# Mutational analysis of a minibinder against a CheY-like receiver domain

The target was a CheY chemotaxis protein or CheY-like receiver domain from Chitinophagaceae.

Target sequence: MAVTRTFLLIDDDTDDRELFAEVLAAVDPVITCKQAIDGEEAFRKLQKGTEQPDIIFLDINLPVMNGWQFLRKIKTADGLKDIPVIMYSTSSDQNDKETANVLGASCFLTKPNSYKDLKGLMEAIVAAARQNNPATAICKAIASYRRSQ

The site comprised a target loop, L62 to N66, and the helical residues W68, Q69, R72, K73, N95, E98, T99, V102 and L103.

Starting 87-residue minibinder: NVKEKKVSDELIVKAGQLKPGRLFLVIMEKEEIGQMQILEVVLEGDDVKLKSDKSKMSKGFGDLIRKNSKDIIKVIKEFAKEFEAEQ

Co-folded model of the target and the binder:
């Protein structure tokens, strides 16, 4: 049984990174939250690391190499293309959601507006992450959580 | 449910179906850091209407798309037929 141990959050907003990591640690302190501030740093870390993340959470608006460029690059990179990517962005634009789909993201998650919303969402994500196909389960859990709110 | 085809040595087209007769199209430079153009495509019989999303595009990328426009239209029609056959 595969065990989800590591998330990678790629986001240049310090407040958003800190909040995500804080909430994850509160929900499940066993899962490591690795961070990168742009796509170039993220790609370097992925190539150098001995242990790859199980899931990547990816913001669109990044400096140097933006989220779309990173998504395209990772989905064509041998050894990395099978890592599931969930877009994690303030955008609720349908074009961004469809672009994510066409470029190979597993799903699109609009950033929650509050600590309470993020915590509830993270609880659903972490519970789903323990399932056999974590990316699919997480994406279904996100959709289900959003419908219930 | 995503279709992809190389149009040239430098250009790839990807598409998803929004609904019958309507596609979400991404035209992109083959290099991963290259530019991309996002389009909504409406098919009305043999007529193909393109509604671009706002994307900033270099002159070189714009010229590449124009150079390959006939092939891009052909690929769009092929994708539409493939999506239709899957319904």
């Amino acid at each position: 049984m595969a065990v989800t141990r590591t998330f990678l959050l790629i986001d240049d907003d310090t407040d958003d990174r800190e909040l995500f990591a804080e909430v994850l640690a509160a929900v499940d302190p066993v899962i490591t939250c690795k961070q990168a501030i742009d796509g170039e740093e993220a790609f370097r870390k992925l190539q150098k690391g001995t242990e790859q993340p199980d899931i990547i959470f990816l913001d669109i608006n990044l400096p140097v190499m933006n989220g779309w460029q990173f998504l395209r690059k990772i989905k064509t990179a041998d050894g990395l293309k099978d890592i599931p990517v969930i877009m994690y962005s303030t955008s609720s634009d349908q074009n961004d959601k469809e672009t994510a789909n066409v470029l190979g993201a597993s799903c699109f998650l609009t950033k929650p507006n509050s600590y309470k919303d993020l915590k509830g969402l993270m609880e659903a994500i972490v519970a789903a992450a323990r399932q056999n196909n974590p990316a699919t389960a997480i994406c279904k859990a996100i959709a289900s959580y959003r419908r219930s709110q | 449910n995503v279709k992809e085809k190389k149009v040239s040595d430098e250009l790839i087209v990807k598409a998803g179906q929004l609904k019958p007769g309507r596609l979400f199209l991404v035209i992109m430079e083959k290099e991963e850091i290259g530019q991309m153009q996002i389009l909504e495509v409406v098919l009305e019989g043999d007529d193909v209407k393109l509604k671009s999303d706002k994307s900033k595009m270099s002159k070189g990328f714009g010229d590449l798309i124009r150079k390959n426009s006939k092939d891009i239209i052909k690929v769009i029609k092929e994708f539409a037929k493939e999506f239709e056959a899957e319904q």

All structures and effects described here were computed, not measured, and may not reflect real binding. Each variant was made from and compared with the template, the best design up to that point.

## 1. K14L

With K14L in place, the binder was predicted to bind better. In its second strand, K14 had rested against target V102, whereas leucine only grazed V102 and R72. Binder E4 gained a salt bridge to target R72, and backbone hydrogen bonds to the target rearranged. Removing a positive charge near R72 may have helped. This variant became the template.

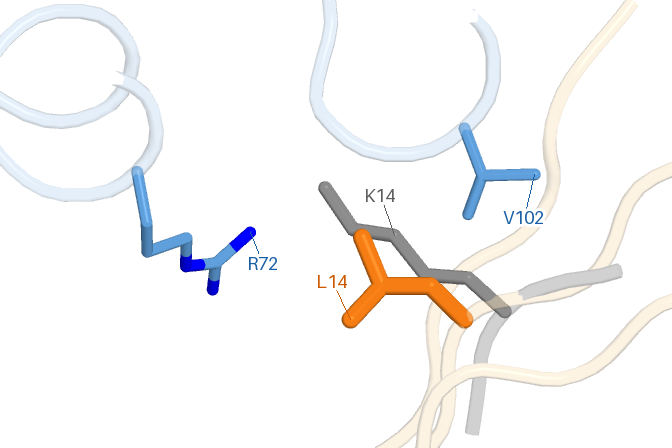
K14L with target R72 and V102, showing the old side chain in gray, the new in orange and target residues in blue. Throughout, dashed lines are the polar contacts of just the one model drawn; a bond that most other predictions lack is treated as absent in the text.

## 2. F24W and M36Y

Together, F24W and M36Y were a predicted regression from the template. In the third strand, tryptophan kept phenylalanine's contacts with target N95, E98 and V102 and hydrogen-bonded to T99. Tyrosine at loop position 36 lay against target W68, as methionine had. The contacts did not explain the loss, and neither mutation could be blamed alone.

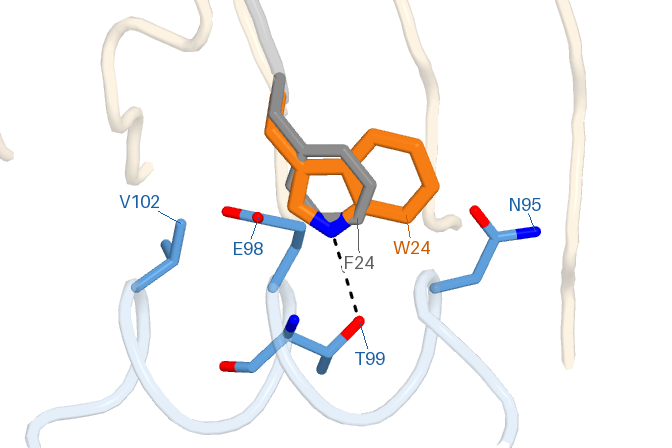
F24W with target N95, E98, T99 and V102.

## 3. Q37P

The model estimated that Q37P greatly diminished binding. Binder Q37, in the fourth strand, had no stable target contact, yet the variant could not be placed reliably. Proline lacks a backbone amide hydrogen and may have distorted the strand.

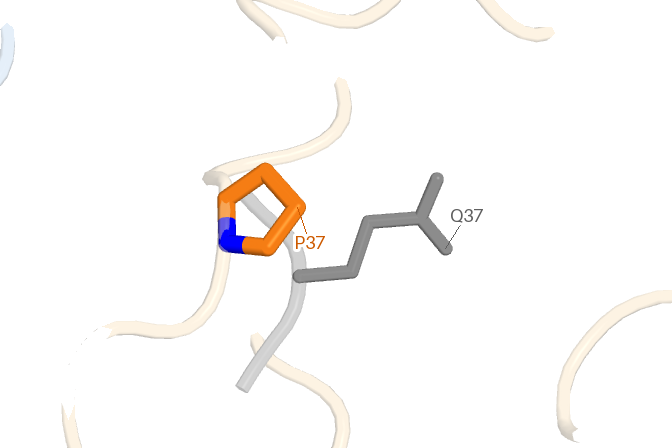
Q37P, overlaid on the template's pose.

## 4. L14H

In silico, L14H left affinity about unchanged. Histidine sat against target V102 and L103, and binder V2, V26 and M28 gained contacts, but the salt bridge from E4 to target R72 disappeared. These changes may have offset each other. The template kept leucine.

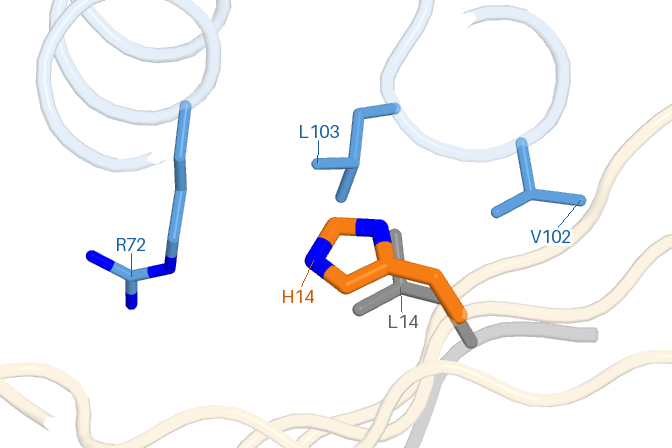
L14H with target R72, V102 and L103.

## 5. A15I

A15I pushed predicted binding sharply downward. Alanine, in the second strand, had only brushed target V102, and isoleucine left the complex without a dependable arrangement. The larger, branched side chain may not have fitted there.

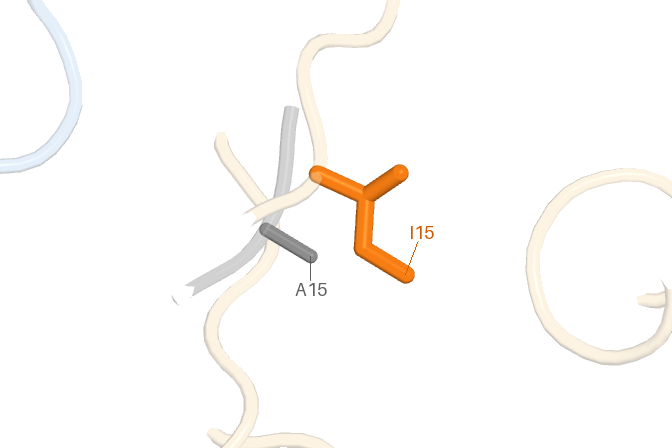
A15I in the binder.

## 6. M36I

With M36I in place, the binder was expected to bind less well. Both residues leaned on target W68, so the contacts gave no clear explanation. Flexible methionine may have followed the tryptophan's surface better than branched isoleucine.

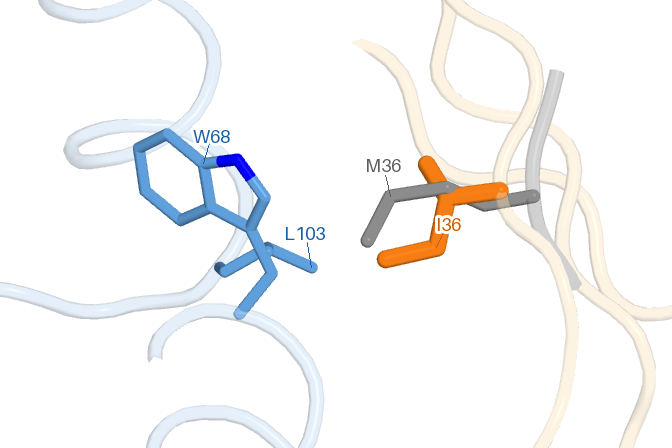
M36I with target W68 and L103.

## 7. F24E

F24E was a large computed step back from the template. Phenylalanine had covered target N95, E98, T99 and V102, whereas glutamate brought a negative charge close to E98. The binder shifted, and its L18 lost contact with E98. Both charge repulsion and lost aromatic packing probably contributed.

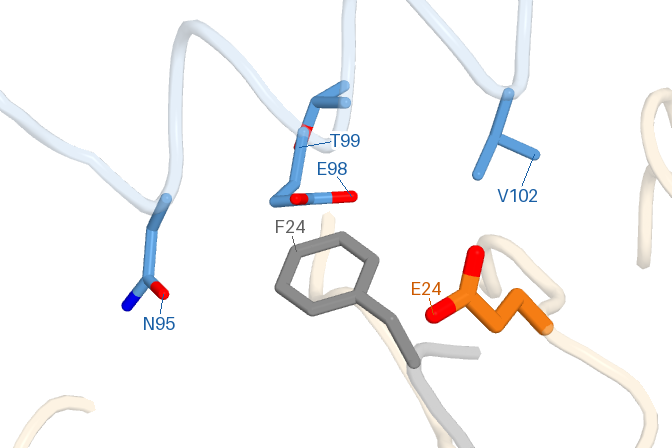
F24E with target N95, E98, T99 and V102.

## 8. L14K and E40N

The model estimated that L14K with E40N boosted binding. The restored lysine again lay against target V102. In the fourth strand, E40 had made no lasting contact, but asparagine hydrogen-bonded to target T99. Binder V26 and M28 gained packing with target T99 and L103, respectively, and Q35 bonded to the backbone of target V64.

This variant became the template. It differed from the starting design only by E40N, which pointed to asparagine as the source of the gain over the start. Whether lysine or leucine was better alongside it remained untested.

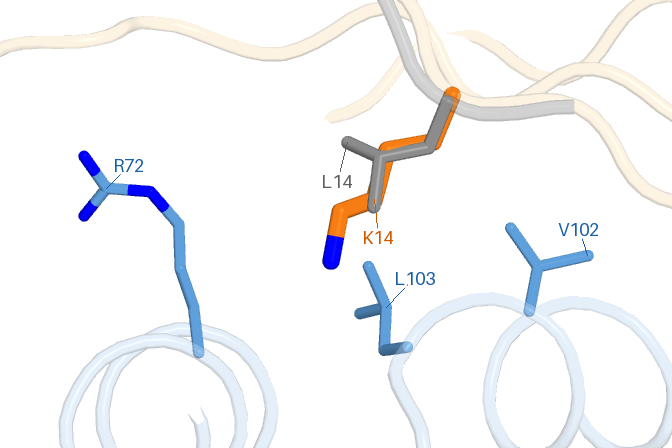
L14K with target R72, V102 and L103.

## 9. M36Y

In silico, M36Y alone lowered affinity severely. In this template, methionine nestled among target W68, Q69 and R72 while its backbone hydrogen-bonded to N66. With tyrosine, no reliable placement emerged. A rigid ring may have suited this space poorly, although variant 2 had stayed docked with it in a different background.

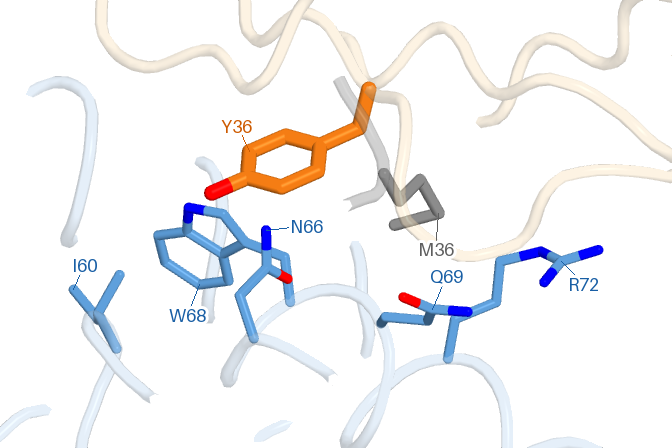
M36Y, overlaid on the template's pose, with target I60, N66, W68, Q69 and R72.

## 10. N40Y

N40Y moved predicted binding downward. Tyrosine hydrogen-bonded to target N95 instead of T99. Binder V26 lost its contact with target T99, and Q35 let go of target V64 and N66. The longer side chain may have altered how the binder sat, at a cost that new backbone bonds to target R72 did not repay.

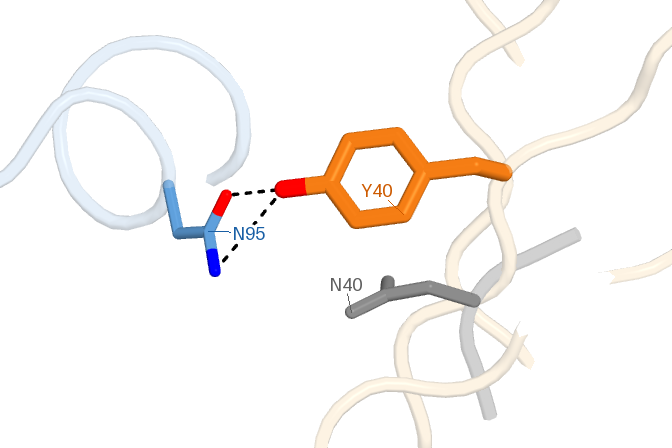
N40Y with target N95, the template overlaid on the variant's pose.

## 11. G62L

With G62L in place, the binder was predicted to bind more tightly. Binder position 62, in the first helix, made no persistent target contact before or after, so the contacts did not explain the gain. Leucine favors helices more than glycine does and may have steadied the fold. The mutation was carried forward.

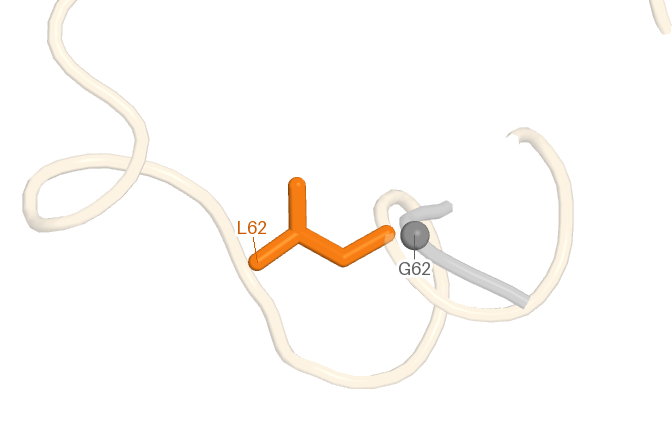
G62L in the binder.

## 12. Q37P

On the updated template, Q37P was a large predicted regression. Neither residue engaged the target directly, but binder E4 lost its salt bridge to target R72, and F24 lost contact with target T99. Binder K30 and K51 gained contacts instead. As in variant 3, proline may have disturbed a strand supporting the interface.

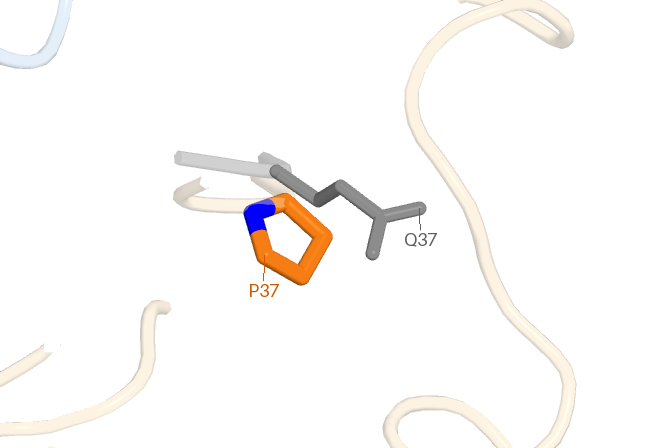
Q37P in the binder.

## 13. M36Y

The model estimated that M36Y greatly weakened binding in the G62L background. Methionine's contacts with target N66, W68, Q69 and R72 again gave way to an uncertain placement. The helix mutation evidently did not make tyrosine tolerable.

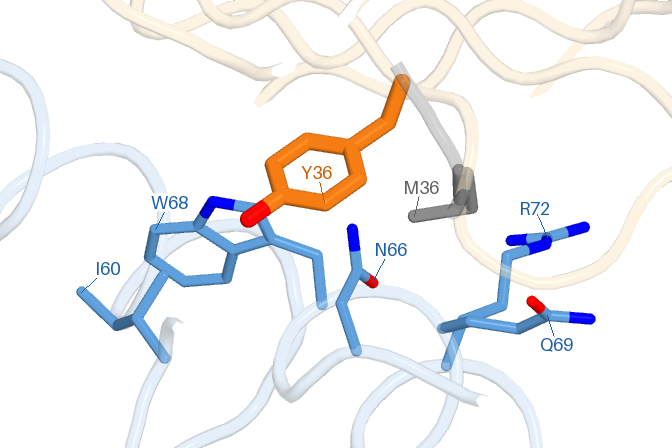
M36Y, overlaid on the template's pose, with target I60, N66, W68, Q69 and R72.

## 14. L18I and Q35R

In silico, L18I with Q35R reduced affinity steeply. In the second strand, isoleucine only skimmed target E98, against which leucine had packed. Binder loop residue Q35 had hydrogen-bonded to the backbone of target L62 and V64 and rested on N66, whereas arginine held no stable contact. Neighboring G34 also lost its backbone bond to target N66. Loosening this loop was a plausible cause, but the mutations were not tested separately.

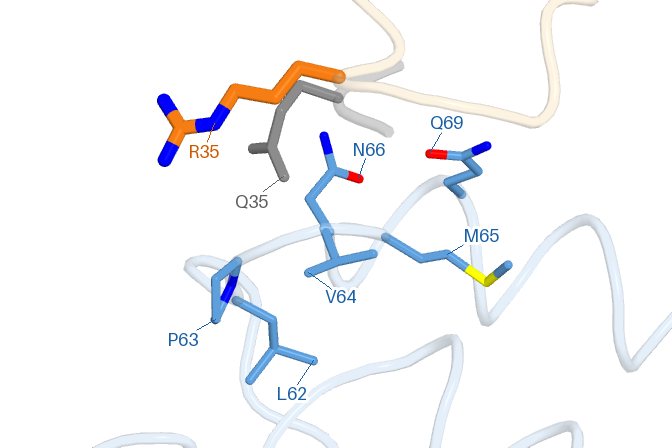
Q35R with target L62, P63, V64, M65, N66 and Q69.

## 15. V2T

V2T pushed predicted binding upward. Near the binder's N-terminus, threonine lay against target V102 as valine had, while binder I38 lost contact with target T99. The contacts did not account for the gain, although a similarly shaped but more polar residue may have suited the chain end. This variant became the template.

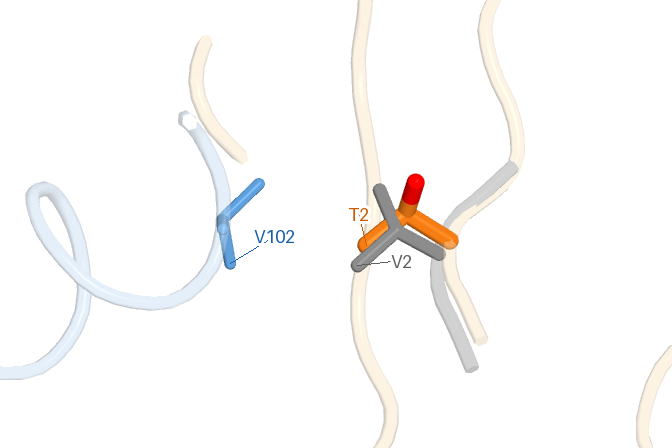
V2T with target V102.

## 16. Q35I

With Q35I in place, the binder was expected to bind far worse. Isoleucine, whose side chain cannot hydrogen-bond, kept none of glutamine's contacts with target L62, V64 and N66. Binder E32 also lost its backbone bond to target Q69. This single mutation supported the inference that Q35 anchored the binder to the target loop.

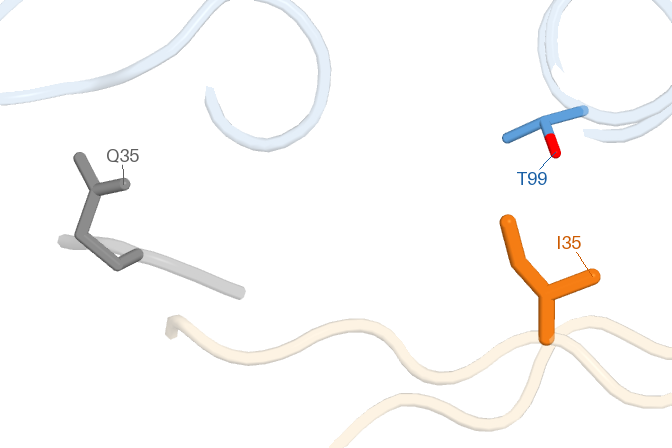
Q35I with target T99, the template overlaid on the variant's pose.

## 17. F24Y

F24Y was a modelled step down from the template. Phenylalanine had packed against target N95, E98 and T99. Tyrosine touched E98 and V102 and hydrogen-bonded to T99 and the N95 backbone. These bonds may not have repaid the cost of taking a hydroxyl out of water.

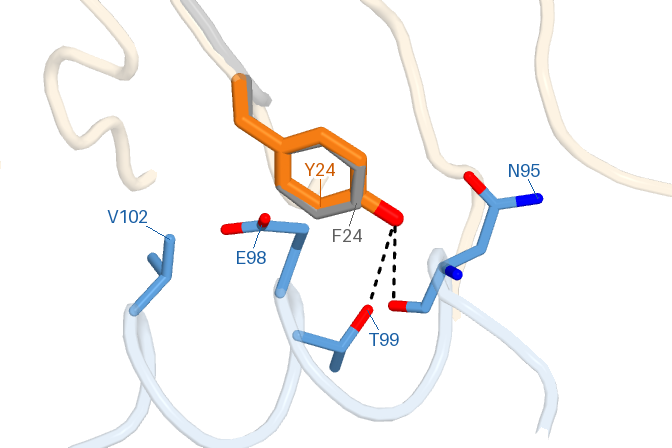
F24Y with target N95, E98, T99 and V102.

## Final design and target preferences

The best design was variant 15, which carried V2T, E40N and G62L and was predicted to bind far better than the start, with a confidently modelled interface.

Final sequence: NTKEKKVSDELIVKAGQLKPGRLFLVIMEKEEIGQMQILNVVLEGDDVKLKSDKSKMSKGFLDLIRKNSKDIIKVIKEFAKEFEAEQ

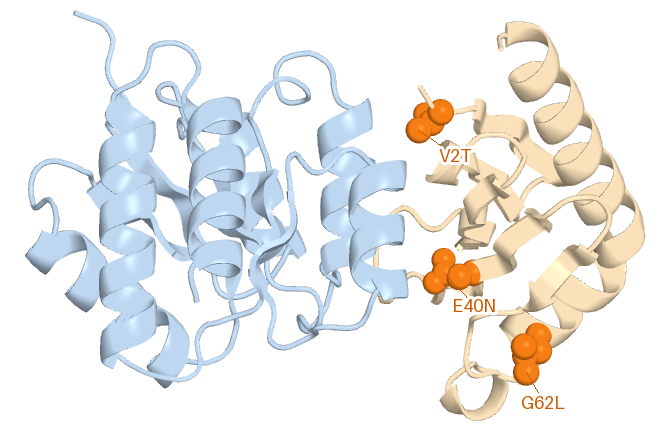
The final complex, with the target pale blue, the binder pale orange and side chains that differ from the start as orange spheres.

The predictions favored a largely nonpolar binder sheet against the target helices: L18 on target E98, F24 across N95, E98 and T99, V26 on T99 and V102, M28 on R72 and L103, and I38 on W68. Phenylalanine was preferred at binder position 24 over tyrosine or glutamate. In the binder loop, the model favored flexible M36 against target W68, Q69 and R72, and the amide of Q35 against the target loop's backbone. A short amide at binder position 40 reached target T99, and acidic E4 paired with target R72.

Binder position 14 accepted varied side chains, while threonine was favored over valine at 2 and leucine over glycine at 62. The predictions argued against proline at 37, isoleucine at 15 or 35, tyrosine or isoleucine at 36, tyrosine at 40, and a negative charge facing target E98.